User: The target is a BLUF domain-containing protein from Zobellia.

Target sequence: MYSLSYESIHNGQLREVEIEKIITKWREYNKANSITGCLMTYKHKCIQILEGPKDAIKALYNTIESDNRHHNTSIFSENPIDERAFPEFTMAYLPITLEGKDKSGFQRLKMNIAILSDFTNPVHTTAVLFWKKIKEYIDSDAASI

Starting binder: MSKELKALLKELLKKYKEAKRIKDSEKKEKAIEDFFEFLESILKKFEDIESEVIKEILKVLKQ

Folding the sequences together gives this model.
Amino acid sequence: MYSLSYESIHNGQLREVEIEKIITKWREYNKANSITGCLMTYKHKCIQILEGPKDAIKALYNTIESDNRHHNTSIFSENPIDERAFPEFTMAYLPITLEGKDKSGFQRLKMNIAILSDFTNPVHTTAVLFWKKIKEYIDSDAASI
Amino acid sequence: MSKELKALLKELLKKYKEAKRIKDSEKKEKAIEDFFEFLESILKKFEDIESEVIKEILKVLKQ
Repeated sequence: MYSLSYESIHNGQLREVEIEKIITKWREYNKANSITGCLMTYKHKCIQILEGPKDAIKALYNTIESDNRHHNTSIFSENPIDERAFPEFTMAYLPITLEGKDKSGFQRLKMNIAILSDFTNPVHTTAVLFWKKIKEYIDSDAASI
Repeated sequence: MSKELKALLKELLKKYKEAKRIKDSEKKEKAIEDFFEFLESILKKFEDIESEVIKEILKVLKQ
């Protein structure tokens, strides 16, 4: 098995209902291709981890990199893995429930990250770096406020 | 902390534990979504003290 984590900047504001539809389609695709993972979106930042067969992960990343809904896509960790960190998730999503508004979502995002990470097992380097990247982004945003 | 908030946090902890026990990935994913939905409903009900409610949620779930 293989794992890959990347970050990007998404190009537009979507309502949570629209994001939910997109996530549902990704969950169907991931289930069909034995892919598990987690996607964090906050403000304009996306951070995602993918786990599965190497060829499936590479093919999915090529699709993601070409997707015009985001830009500045960059891999920050990838490696072979023996065990999934997200075995129960075709796609966990952070955050879930801000109705197209980012007004007071930061404190809720921090709580949701702490709770969701508790549902997972960071058993490999790419998963550890995924959570570290998210924590670094959140800590940087808190310092800006 | 109000008795109403304490009762809701007990139910939240129950949902958390139930979600952690599920082995089937699809059922577990849905149970986790249901948990976050219930958590959000608590925050909306107590939005005037949201910071305190978040602290209590994290405290209850940490054990």

Reply: All structures and binding changes here come from a model's assessment of each variant's interface, so they are computed rather than measured.

User: The first mutant changes binder glutamate 29 to alanine and isoleucine 32 to asparagine. Glu29 contacts target Arg27, Phe89, Thr90 and Met91; Ile32 rests against target Phe89 and Phe119. Is the predicted effect on affinity positive, negative, or null?

Reply: Strongly negative, with no reliable pose predicted. Losing polar bonds, hydrophobic packing or both could explain it.

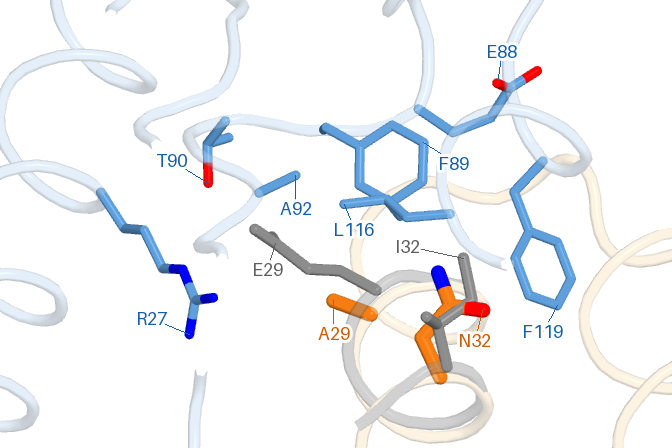
Glutamate 29 to alanine and isoleucine 32 to asparagine, overlaid on the earlier pose near target Arg27 and Phe89, with old side chains gray, new ones orange and target residues blue. Only one of the repeated predictions is pictured each time, with dashes for its possible hydrogen bonds; the text goes by what most predictions agree on, which may be fewer bonds.

User: Binder Ser25 touches target Glu88, and binder Phe35 meets target Ile115. Are serine 25 to threonine and phenylalanine 35 to serine likely to reinforce the interaction?

Reply: No, likely badly undermined, and the binder's placement becomes uncertain. Removing the aromatic ring is a plausible cause, though neither replacement is isolated.

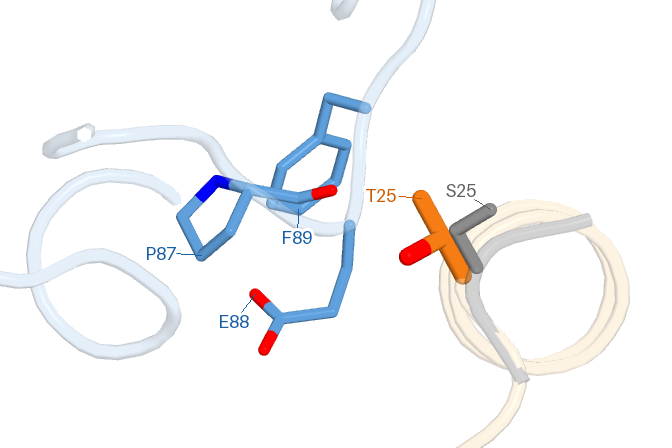
Serine 25 to threonine, overlaid on the earlier pose near target Glu88.

User: Binder Glu40 forms a salt bridge with target Arg108, while binder Lys44 has no lasting contact. Glutamate 40 to serine with lysine 44 to histidine: keep or toss?

Reply: Either, as predicted binding hardly changes. Binder Ser40 grazes target Thr97, and position 44 stays free, suggesting this bridge is dispensable here.

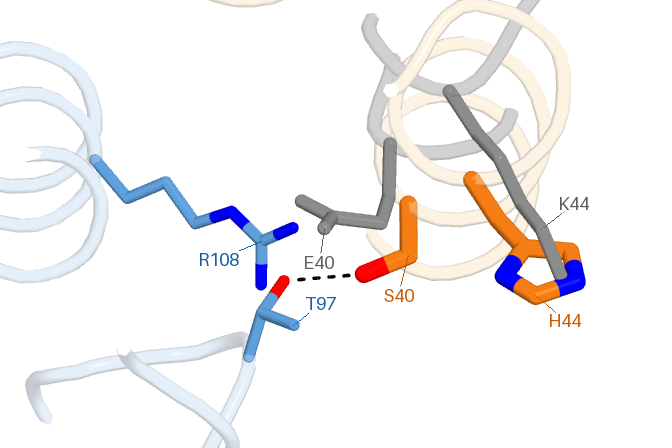
Glutamate 40 to serine and lysine 44 to histidine, with target Thr97 and Arg108.

User: Binder Leu58 lies against target Met111. How does leucine 58 to lysine affect affinity?

Reply: The predicted effect is about null. Lysine keeps that contact, probably through its hydrocarbon stem.

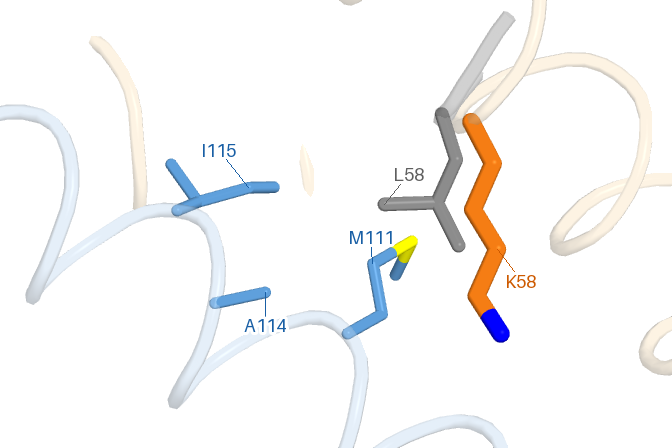
Leucine 58 to lysine, beside target Met111.

User: Binder Leu43 leans on target Arg108. Is leucine 43 to phenylalanine likely to strengthen the interaction?

Reply: No, likely left as is. The modelled ring also reaches target Met111, apparently adding little.

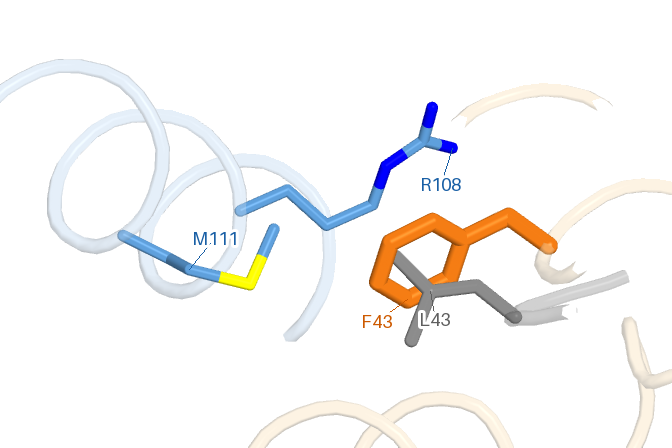
Leucine 43 to phenylalanine, beside target Arg108 and Met111.

User: In the binder's third helix, Ser51 hydrogen-bonds to target Gln107, and Ile54 touches target Gln107 and Met111. Serine 51 to leucine with isoleucine 54 to tryptophan: keep or toss?

Reply: Toss; predicted binding worsens sharply, leaving no dependable pose. Tryptophan may be too bulky, although leucine could contribute.

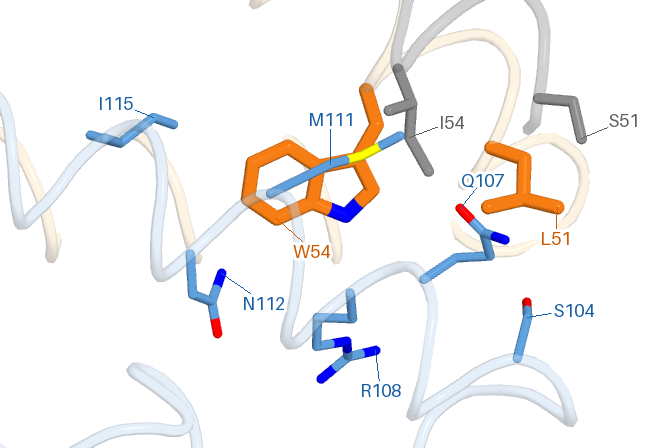
Serine 51 to leucine and isoleucine 54 to tryptophan, near target Gln107 and Met111.

User: Next come binder serine 25 to asparagine, beside target Glu88, and isoleucine 32 to glutamate, against target Phe89 and Phe119. Positive, negative, or null?

Reply: Strongly negative in the prediction, with no convincing placement. Both mutants with a polar residue at binder position 32 fare badly, suggesting those rings need a hydrophobic partner, though each carries another replacement.

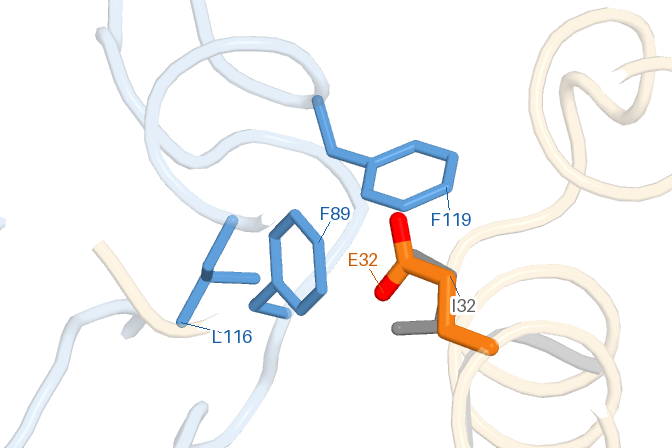
Isoleucine 32 to glutamate, overlaid on the earlier pose near target Phe89 and Phe119.

User: The starting binder remains the running best, with its Glu29 paired with target Arg27 and its Ser51 bonded to target Gln107. Are glutamate 29 to glutamine and serine 51 to alanine likely to reinforce binding?

Reply: Yes, reinforcement is predicted, making this the running best. Binder Gln29 meets target Glu88, while position 51 loses its contact. Salt bridges to target Arg27 and Lys31 disappear, but binder Phe35 and Phe36 reach target Phe119. Better aromatic packing may outweigh the lost bonds.

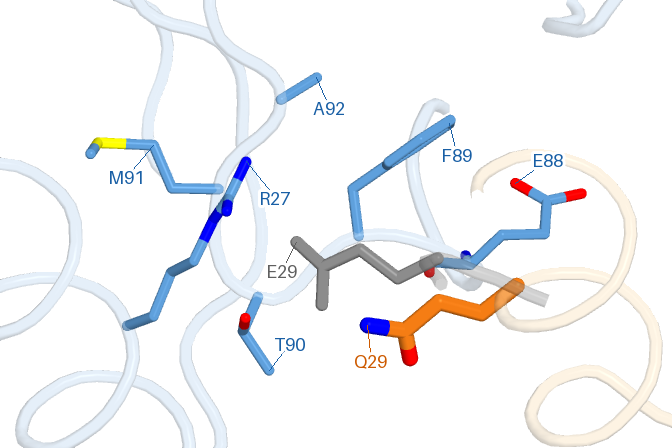
Glutamate 29 to glutamine, near target Arg27 and Glu88.

User: Binder Leu39 touches target Met111, and binder Ala51 has no steady partner. Leucine 39 to glutamine with alanine 51 to aspartate: keep or toss?

Reply: Keep; predicted binding improves, and both join the running best. Binder Gln39 still touches target Met111 and adds a hydrogen bond to target Asn112, while binder Asp51 only brushes target Gln107. The amide's bond may help, but the two contributions cannot be separated.

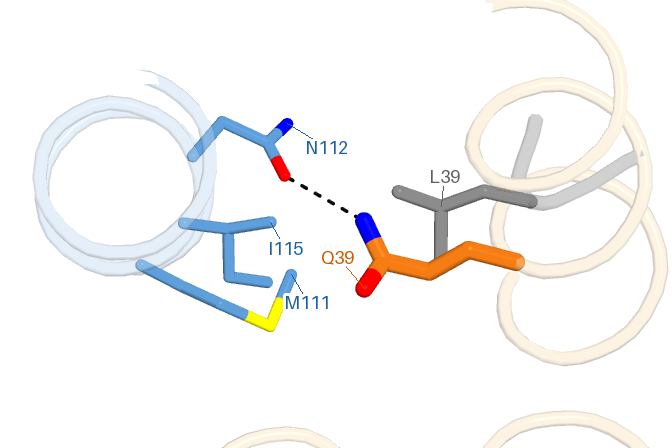
Leucine 39 to glutamine, beside target Met111 and Asn112.

User: Binder Lys20, in the first helix, pairs with target Asp118 and touches target Phe119; binder Ser25 meets target Glu88. What is the effect of lysine 20 to histidine with serine 25 to asparagine?

Reply: Strongly negative for predicted affinity, and the pose is unresolved. Shorter, mostly neutral histidine probably cannot sustain the salt bridge, though asparagine may also hurt.

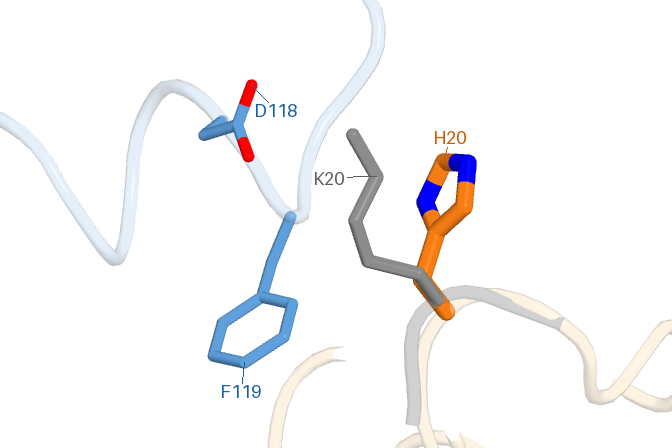
Lysine 20 to histidine, overlaid on the earlier pose near target Asp118 and Phe119.

User: Binder Lys28 skims target Phe119, and binder Gln39 engages target Met111 and Asn112. Is the interaction likely to be reinforced by lysine 28 to isoleucine with glutamine 39 to histidine?

Reply: No, likely severely undermined, with no trustworthy pose predicted. A rigid ring may not reproduce glutamine's hydrogen bond, or losing lysine may matter.

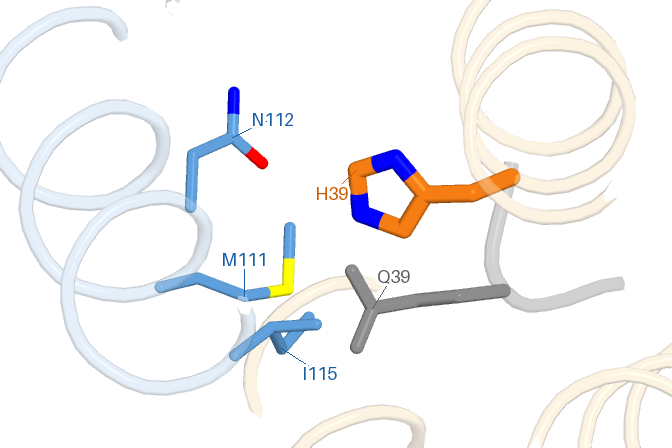
Glutamine 39 to histidine, near target Met111 and Asn112.

User: Binder Glu26 now lacks a steady partner, and binder Lys28 still skims target Phe119. Glutamate 26 to lysine with lysine 28 to histidine: keep or toss?

Reply: Toss; computed binding is far worse. Binder Lys26 stays free and binder His28 rests on target Glu88, so the contacts don't explain the drop.

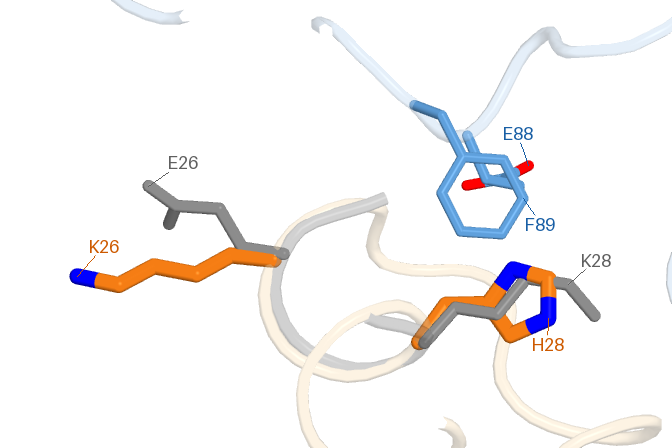
Glutamate 26 to lysine and lysine 28 to histidine near target Glu88 and Phe89, with the old binder overlaid on the new pose.

User: Binder Leu43 touches target Arg108, and binder Lys44 now pairs with target Glu99. Are leucine 43 to threonine and lysine 44 to methionine positive, negative, or null together?

Reply: Negative, as modelled. Binder Thr43 scarcely reaches target Arg108 and Met111, and the salt bridges from binder positions 40 and 44 vanish. Thinner packing and lost charge pairing may share the blame.

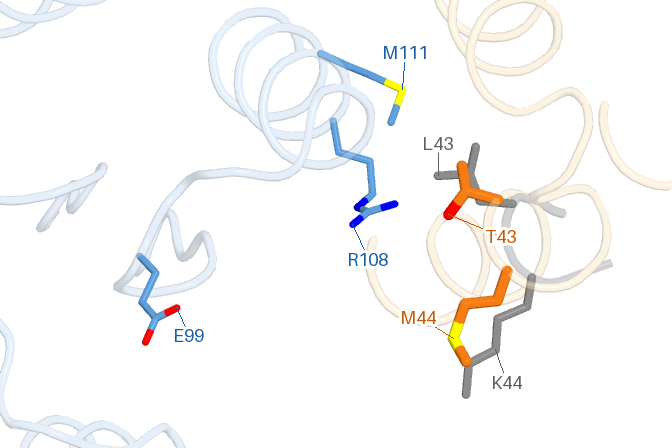
Leucine 43 to threonine and lysine 44 to methionine, with target Glu99 and Arg108.

User: Binder Gln29 touches target Glu88 and hydrogen-bonds to its backbone. Is glutamine 29 to arginine likely to reinforce binding?

Reply: Yes, stronger binding is expected, and arginine enters the running best. It lies against target Glu88 and Phe89. Its reach and positive charge plausibly suit this acidic, aromatic loop, though no salt bridge appears.

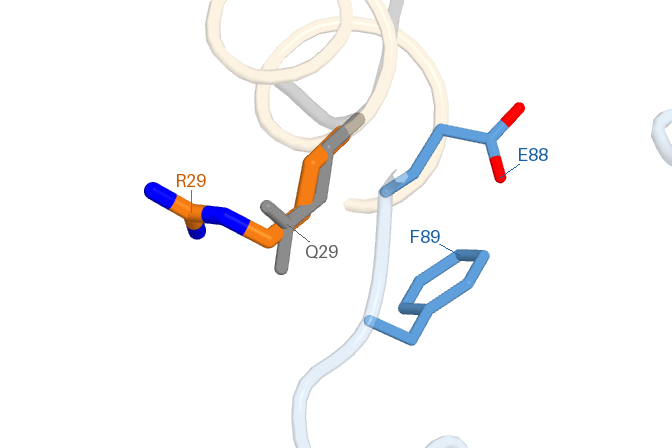
Glutamine 29 to arginine, beside target Glu88 and Phe89.

User: Binder Arg29 sits on that loop, and binder Ala19 touches target Phe119. Alanine 19 to leucine with arginine 29 to glutamine: keep or toss?

Reply: Toss; predicted binding falls steeply. Binder Gln29 only grazes the loop. Binder Leu19 still touches target Phe119, but binder Phe35 loses that ring and binder Lys20 loses its salt bridge. Reverting arginine probably costs something, and leucine may add crowding.

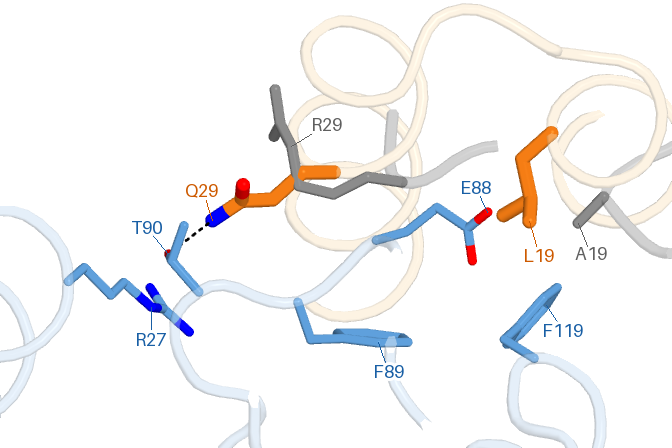
Alanine 19 to leucine and arginine 29 to glutamine, with target Glu88 and Phe119.

User: Binder Ser41, in the second helix, has no steady target contact. What effect does serine 41 to lysine have on affinity?

Reply: Essentially null in the prediction, so the running best stands. Lysine also finds no partner, probably lying too far from the target.

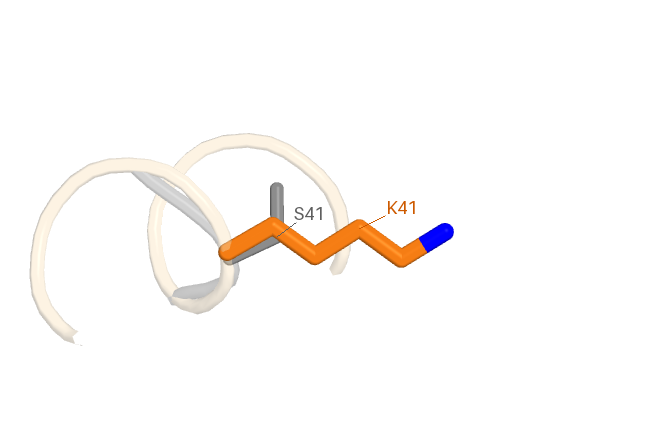
Serine 41 to lysine, with no target residue close enough to draw.

User: Which design is best overall, and what does this target want?

Reply: The binder carrying Arg29, Gln39 and Asp51 is predicted to bind far better than the start, with a confidently modelled interface.

Its sequence: MSKELKALLKELLKKYKEAKRIKDSEKKRKAIEDFFEFQESILKKFEDIEDEVIKEILKVLKQ

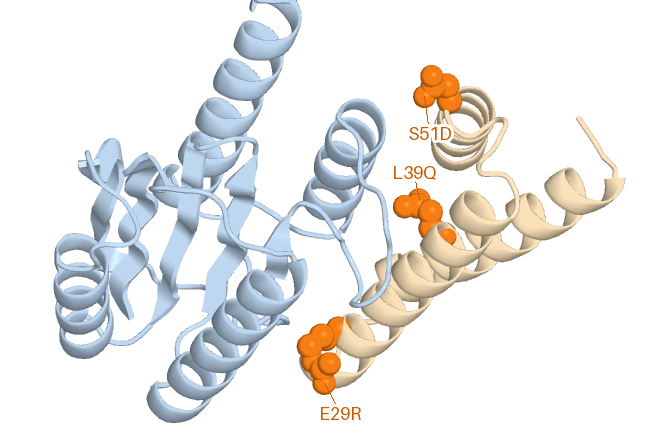
The final complex, with the target pale blue, the binder pale orange and side chains that differ from the start as orange spheres.

The predictions favor a hydrophobic center, with binder Ile32, Phe35 and Phe36 covering target Phe89, Ile115, Leu116 and Phe119. Binder Ile54, Ile57, Leu58 and Leu61 extend it over target Met111 and Ile115.

Around that center, they favor binder Tyr16 and Lys20 bonding to target Asp118, a small residue at binder position 19, and binder Arg29 against target Glu88 and Phe89. Binder Gln39, favored together with Asp51, offers an amide to target Asn112. Target Arg108 pairs with binder Glu40 and Glu50 and accepts leucine or phenylalanine at binder position 43.

They argue against polar residues at binder positions 32 and 35, extra bulk at 19 and 54, and disturbing Lys20, Ser25 or Lys28, although each of these warnings rests on paired replacements.